# Shaping a minibinder against a GDSL esterase/lipase

The target was a GDSL esterase/lipase from the grass Aegilops tauschii, possibly a single domain of the full protein.

Target sequence: GARRIGVTTMPPLGCLPATIRLYGKGRSRTGCLPRLNRDAETFNRKLNATVGALVRRHAGLKVAVFDVYTPLRGLSERPAAHGFAEARRTCCRTGKAGTRVYLCDPATAARMCRNASSYVYFDGVHPSEAANLVVAESLVSAGIDLLT

Starting binder, 63 residues: DELIIIFPMYVDEDSISYEYLKKLILNIGERMKEEGIDVIFKVETSKGTKYFYVDNDKLKEFS

In silico complex, binder last:
Amino acid sequence: GARRIGVTTMPPLGCLPATIRLYGKGRSRTGCLPRLNRDAETFNRKLNATVGALVRRHAGLKVAVFDVYTPLRGLSERPAAHGFAEARRTCCRTGKAGTRVYLCDPATAARMCRNASSYVYFDGVHPSEAANLVVAESLVSAGIDLLT
Amino acid sequence: DELIIIFPMYVDEDSISYEYLKKLILNIGERMKEEGIDVIFKVETSKGTKYFYVDNDKLKEFS
Repeated sequence: GARRIGVTTMPPLGCLPATIRLYGKGRSRTGCLPRLNRDAETFNRKLNATVGALVRRHAGLKVAVFDVYTPLRGLSERPAAHGFAEARRTCCRTGKAGTRVYLCDPATAARMCRNASSYVYFDGVHPSEAANLVVAESLVSAGIDLLT
Repeated sequence: DELIIIFPMYVDEDSISYEYLKKLILNIGERMKEEGIDVIFKVETSKGTKYFYVDNDKLKEFS
């Protein structure tokens, strides 16, 4: 069986447009929600500890944590540094406040988003394809490091 | 050596989130293949554990 395993982390939950809408309580700040990001960080810290313990216990087991948190938080906090114009508004906008704005159903997705590469987030919880490529490159680098 | 990438979060197969996860997995797998690395992706779904790989620029489910 496979001897090299990468386990992805939680994303920065406080940076998602949906969570900011639901839990921002009208505080229109430019930053992410710190409480939700602390929850994600706590989970990721426990994941790192668990993976570390597994590696120590099982000789020959190659397991690493693949960090999606850091690159996505960076895109969310400094979108212009990565060529994005928008990290708070979503490319796909379904019109209604509440849950529909958070997820873009397939029927509306093809018509709603013209400048997808300018947005970090496609909808309330999903990065755009352009943002996913940035995250994917980070994961490719981690995978190469695990194999060498 | 084979690489398995595990996404530990649960996803509903009937959701658009599943479609976005599959697109991400395809991007990662294609880039890994350019580096000569074959990757298996493990995803927990509403219909059970699914395993994917990339073949001919398409995401295939491992049975």

The site combined a target strand running from R4 to T8, the neighboring F66, a helical surface from E129 to L147, and loops bearing L103, F122 and H126. The binder paired its first strand with the target strand and laid its first helix across the loops and the helical surface.

All structures and binding changes described here were computed, not measured. Each mutant was made from the best design so far and compared with it.

## 1. D1E, N27K and E35K

Binder D1 formed a salt bridge with target R4, N27 grazed target E129, L133 and A136, and E35 rested on target I144. After D1E, N27K and E35K, predicted binding was reduced. The mutant could not be placed reliably on the target, and the loss could not be assigned to any one edit.

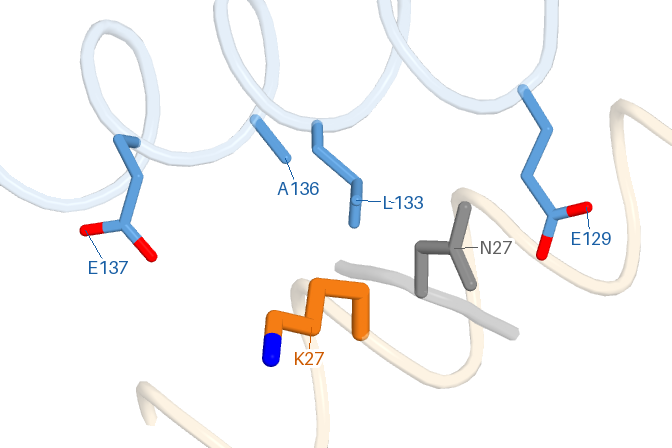
N27K near target E129, L133, A136 and E137, with the old side chain in gray, the new one in orange and target residues in blue. Throughout, dashed lines are the polar contacts of just the one model drawn; the discussion ignores those that don't recur across predictions.

## 2. Y20L

Y20L replaced a tyrosine in the binder helix that lay against target F122 and H126. The edit was expected to lower affinity. No dependable pose emerged, but leucine plausibly made a poorer partner for these rings, being hydrophobic without tyrosine's flat face or hydroxyl.

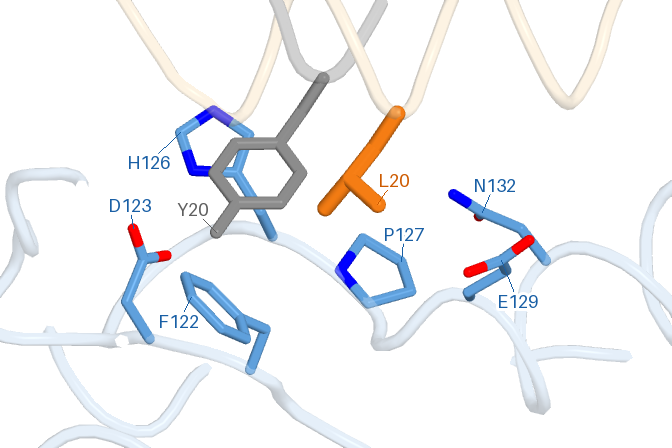
Y20L beside target F122, D123 and H126.

## 3. M32W

M32W put the largest side chain at a binder helix position where methionine touched target V140. The variant was predicted to be strongly detrimental. Its placement was uncertain, so it remained an inference that the rigid double ring was too bulky for this spot.

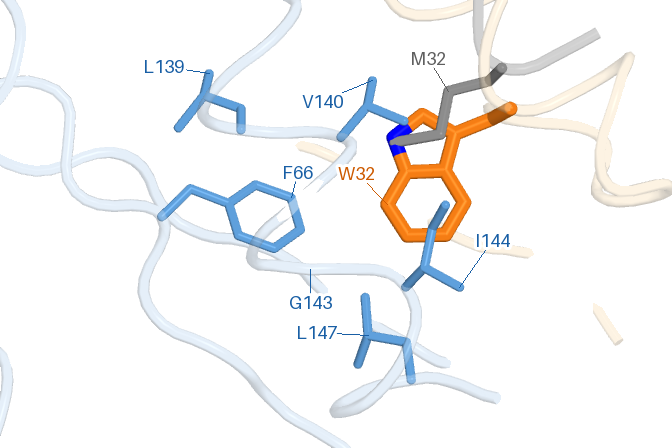
M32W among target L139, V140, G143 and I144.

## 4. L3F

L3F changed a leucine on the binder's first strand that leaned on target R4. Modelled binding worsened greatly. There was no trustworthy pose to explain why, although a ring may have crowded the end of the paired strands.

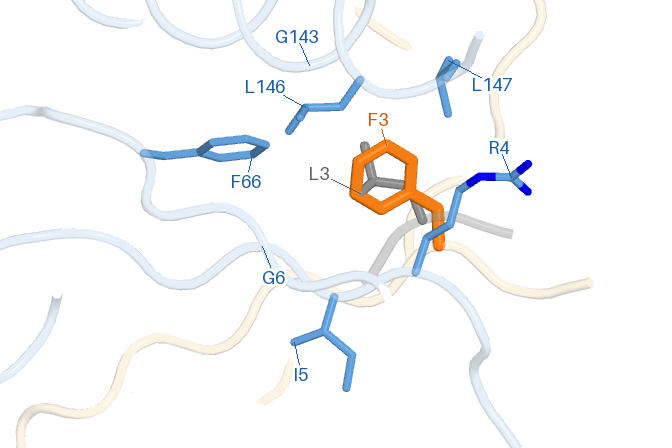
L3F near target R4, F66, L146 and L147.

## 5. I5Q

I5Q altered the binder strand where isoleucine sat against target F66. In this mutant, predicted binding was sharply diminished. The complex was too uncertain to read contacts from. Glutamine probably cost both a nonpolar partner for the target ring and isoleucine's preference for a strand conformation.

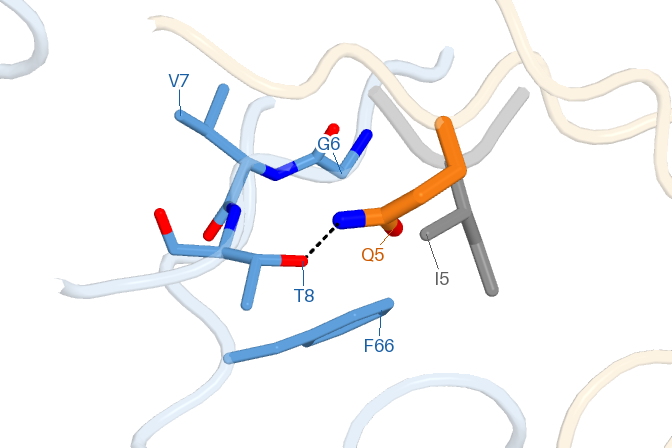
I5Q beside target G6, V7, T8 and F66.

## 6. Y20E

Y20E placed an acid where the binder's tyrosine met target F122 and H126. Computed binding after the edit was greatly reduced, and no reliable pose was found. With both leucine and glutamate falling short, the likeliest reading was that this patch favored an aromatic ring.

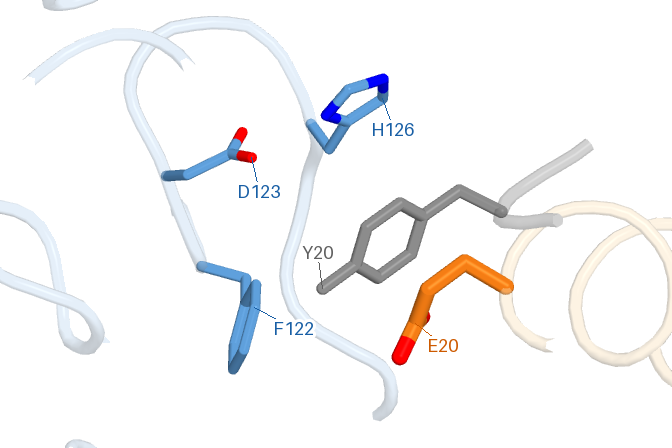
Y20E laid onto the earlier design's pose, with target F122, D123 and H126.

## 7. E2L, I6V and E35D

Binder E2 brushed target A2, R3 and R4, and E35 touched target I144. Binder I6 contacted target I5 and V7 while hydrogen-bonding to the backbone of G6 and T8. Together, E2L, I6V and E35D were expected to lower affinity severely. The pose was unresolved. Shortening two contacting side chains may have loosened the fit, but neither change was tested alone.

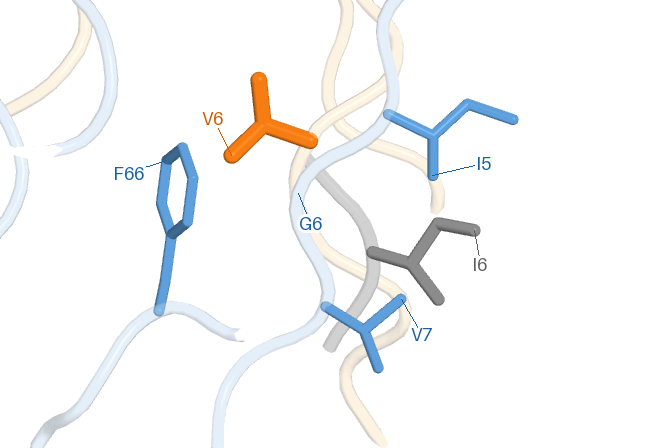
I6V laid onto the earlier design's pose, with target I5, G6, V7 and F66.

## 8. E19I

E19I replaced a glutamate in the binder helix that had no consistent contact with the target. The prediction was strongly beneficial, and this mutant displaced the starting sequence as the best design so far.

The new isoleucine settled against target P106, while binder D1 stopped packing against target R4. A nonpolar side chain likely suited the proline ring better than a carboxylate did, extending the interface along this loop.

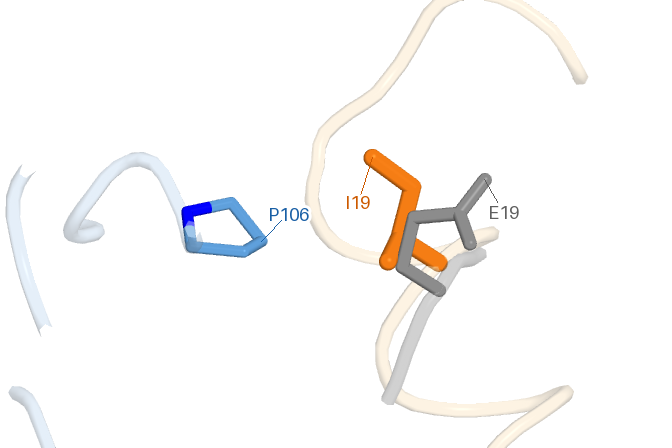
E19I beside target P106.

## 9. I6R

I6R introduced a charge in the binder strand, where isoleucine touched target I5 and V7. Predicted binding worsened. Arginine kept the backbone hydrogen bonds and the contact with target I5 but lost V7, while binder P8 gained target T8 and F43. Backbone pairing was apparently only part of this position's job, and a long, charged side chain probably fitted its nonpolar neighbors poorly.

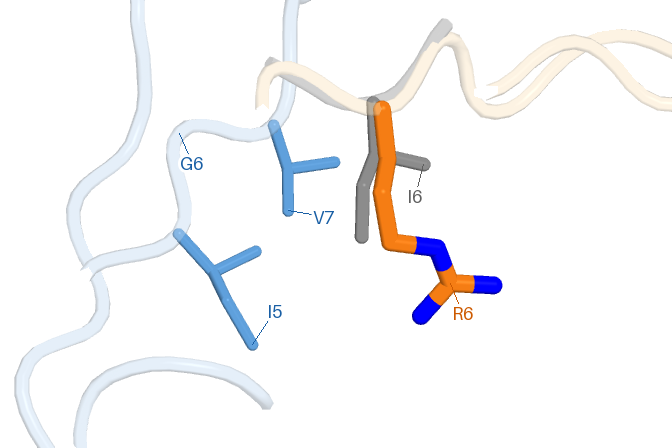
I6R against target I5, G6 and V7.

## 10. M32F

M32F exchanged the binder methionine on target V140 for a single aromatic ring. The mutant showed enhanced predicted binding, and the edit was carried forward with E19I.

Phenylalanine covered target L139, V140 and G143. Elsewhere, binder L3 gained target L147 and binder I37 lost target I144. A helical glycine such as G143 leaves a shallow hollow, which plausibly had room for a phenyl ring but not for tryptophan.

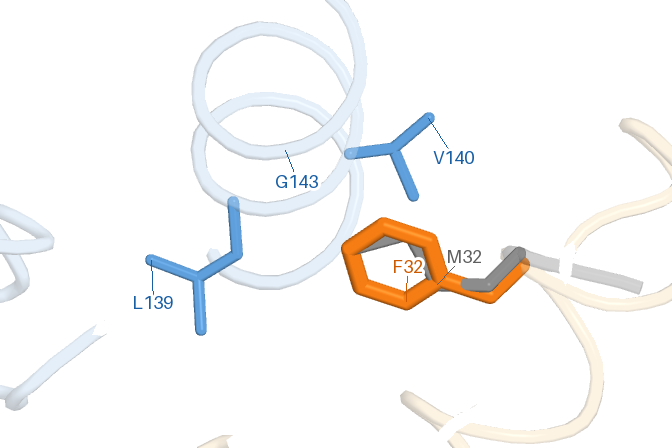
M32F against target L139, V140 and G143.

## 11. I6Y, P8K and N27A

Binder I6 touched target I5 and V7, P8 also touched V7, and N27 skimmed target E129, N132 and L133. After I6Y, P8K and N27A, predicted binding was about unchanged, and the edits were not kept.

Tyrosine retained the backbone pairing without isoleucine's packing, lysine still reached target V7, and alanine met target N132. Binder R31 and E35 gained contacts on the target helix, while binder M9 lost target M10. Gains and losses may have cancelled, so no edit was shown to be harmless alone.

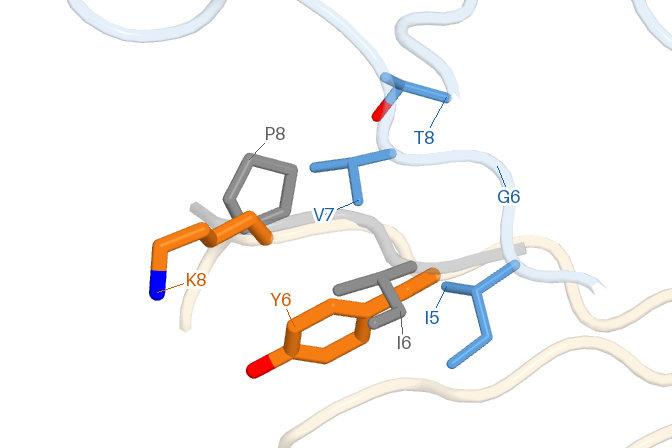
I6Y and P8K along target I5, G6, V7 and T8.

## 12. R31E

R31E reversed the charge of a binder helix residue that packed against target E137 and formed a salt bridge with it. The edit was expected to lower affinity greatly. Although no firm pose was obtained, the chemistry suggested a cause: an attractive pair had become two acids that repelled each other.

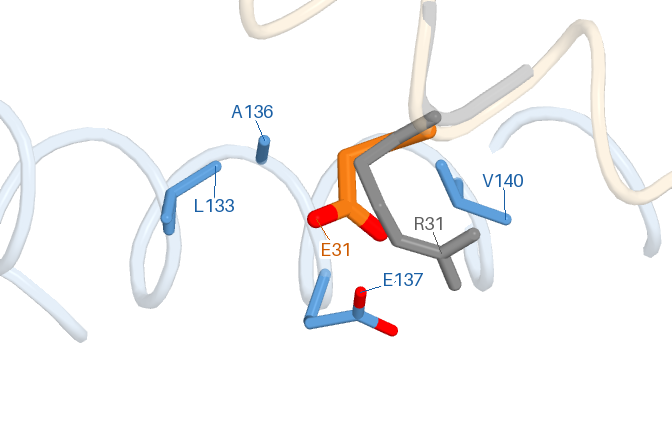
R31E laid onto the earlier design's pose, with target L133, A136, E137 and V140.

## 13. P8A

P8A removed the proline just beyond the binder's first strand, which rested on target V7. The computed verdict was detrimental. Alanine contacted target F43 instead. Losing V7 may have mattered, since lysine had kept that contact in mutant 11, although the accompanying edits there blurred the comparison.

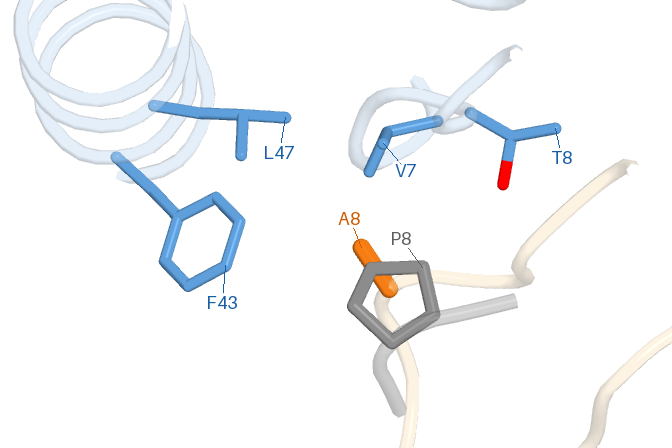
P8A near target V7, T8, F43 and L47.

## 14. I4L, S17D and L24F

Binder I4 paired with the backbone of target R4 and G6, S17 hydrogen-bonded to target H126, and L24 touched target N132. With I4L, S17D and L24F, modelled binding improved, and all three entered the best design so far.

Each new residue kept those interactions, with leucine adding target I5 and phenylalanine adding target V135. Binder L3 traded target L147 for F66, and binder E2 lost a backbone hydrogen bond to target A2. Extra nonpolar contact was a plausible cause of the gain, but the edits' shares could not be separated.

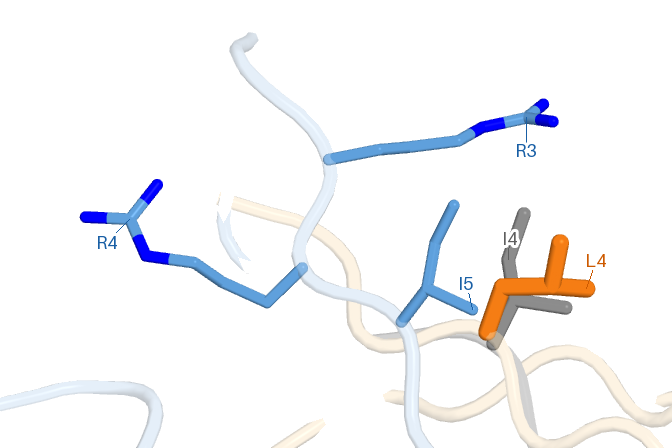
I4L beside target R3, R4 and I5.

## 15. I28F

I28F enlarged a binder helix residue seated on target A136 and L139. Predicted binding of the mutant was greatly diminished.

The ring reached target F66, L139 and V140 but left A136. Despite some gains elsewhere, binder L3 lost target F66, M9 lost target M10, and I6 lost a hydrogen bond to target T8. The added bulk probably acted as a wedge, disturbing the neighboring strand even as it found new partners.

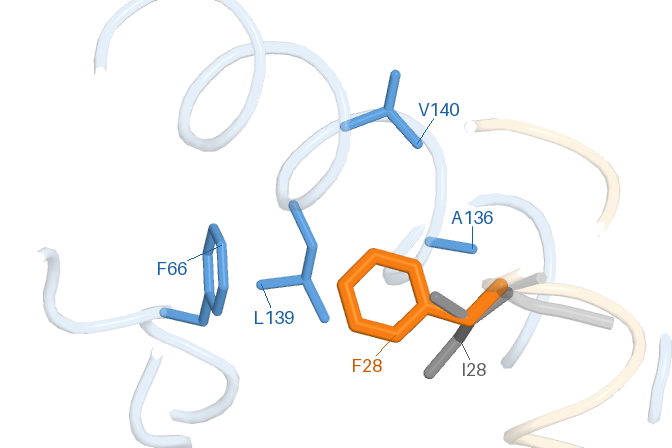
I28F among target F66, A136, L139 and V140.

## 16. D1E, Y20N and F32L

Binder D1 lay at the fringe of target L147, and F32 covered target L139, V140 and G143. Binder Y20 contacted target P106, F122 and H126 and hydrogen-bonded to the backbone of C104. The combination of D1E, Y20N and F32L was expected to lower affinity sharply.

Glutamate made a salt bridge with target R4, but asparagine only grazed target F122 and N132, and leucine lost target L139. Among other shifts, binder D17 came close to the like-charged target D123. Removing two rings was the likely cost, consistent with the earlier Y20 mutants, though no edit was isolated here.

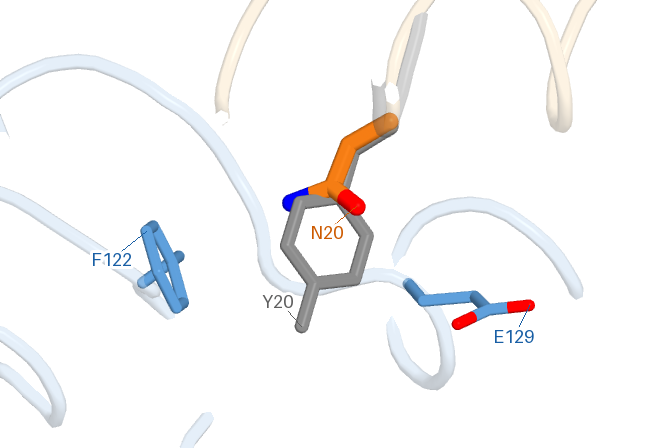
Y20N near target F122 and E129, with the old binder laid onto the new pose.

## 17. N27L

N27L replaced a polar residue in the binder helix that by now rested on target L133. The variant was predicted to be beneficial and became the best design so far.

Leucine touched both target N132 and L133. Binder R31 also gained L133 and P8 gained target T8, while I16 lost target D105. Leucine, similar in size to asparagine, probably gave the target's L133 a better nonpolar partner without crowding the helices.

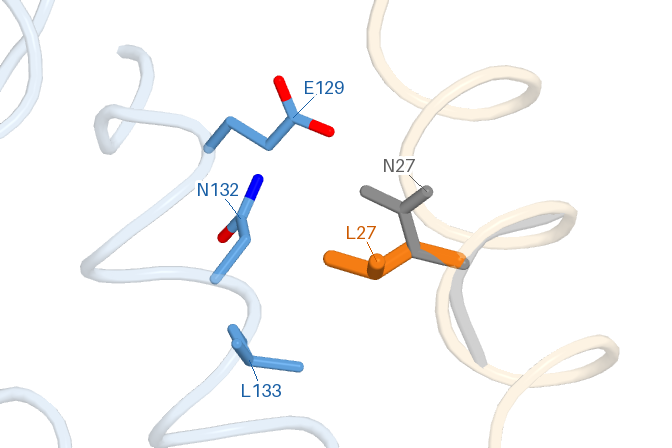
N27L beside target E129, N132 and L133.

## 18. I5F

I5F put a ring in the binder strand where isoleucine met target F66. Predicted binding after the edit was reduced. Phenylalanine reached target T8, F66 and L139, but binder E2 lost its backbone hydrogen bond to target R4, and I6 lost one of its hydrogen bonds to target T8. Wider packing apparently came at the expense of strand pairing. As with I5Q, the result suggested a preference for a compact, β-branched hydrophobe.

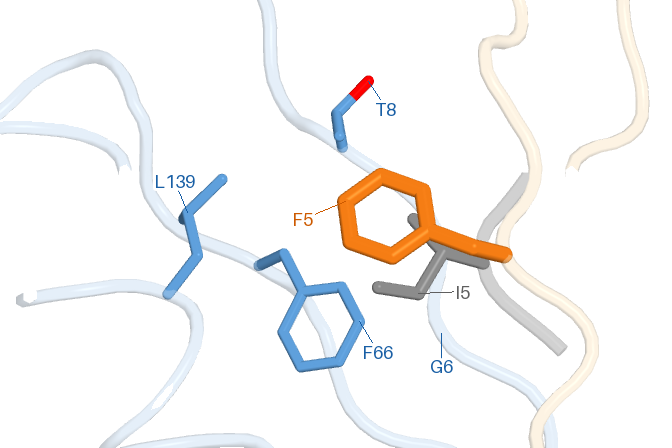
I5F among target G6, T8, F66 and L139.

## 19. I16V

I16V trimmed a binder helix residue that touched target L103. The edit was expected to leave affinity essentially intact and was not kept. Valine contacted target L103 and P106, while binder P8 lost target T8. This loop seemed to accept either branched hydrophobe.

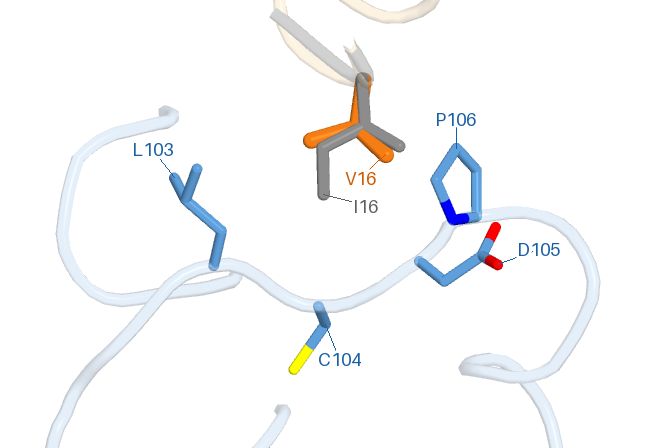
I16V beside target L103, C104, D105 and P106.

## What the predictions favored

The best design overall was mutant 17, carrying I4L, S17D, E19I, L24F, N27L and M32F. It was predicted to bind far better than the start, and its interface was modelled with confidence.

Final sequence: DELLIIFPMYVDEDSIDYIYLKKFILLIGERFKEEGIDVIFKVETSKGTKYFYVDNDKLKEFS

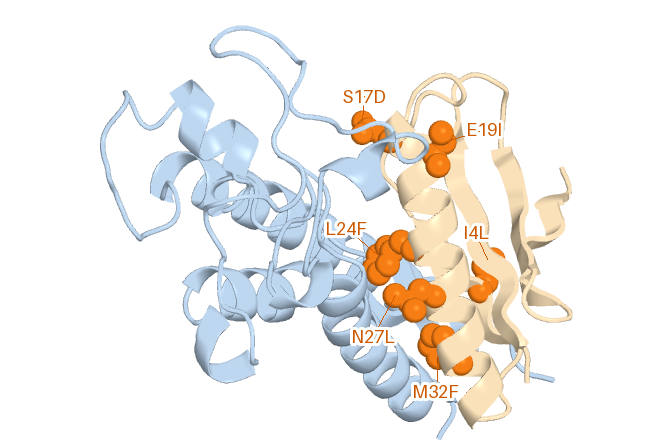
The whole final complex, with the target in pale blue, the binder in pale orange and side chains that differ from the start as orange spheres.

Along the strand, the predictions favored intact backbone pairing of binder positions 2, 4 and 6 with target R4, G6 and T8. Aliphatic side chains at binder positions 3 to 6 suited this stretch, followed by P8 against target V7.

At the target's loops, they favored tyrosine at binder position 20 against F122 and H126, with branched hydrophobes at 19 for target P106 and at 16 for target L103. On the helical surface, they favored leucine at 27 against target L133, isoleucine at 28 against A136, arginine at 31 opposite E137, and phenylalanine at 32 over G143. Binder L4, D17 and F24 were supported only as a group.

The changes to avoid, by these predictions, were polar or charged side chains at binder positions 5 and 6, alanine at 8, loss of the ring at 20, and an acid at 31. Excess bulk was also disfavored, whether phenylalanine at 3, 5 or 28 or tryptophan at 32. Added nonpolar surface appeared to help only where the target had room for it.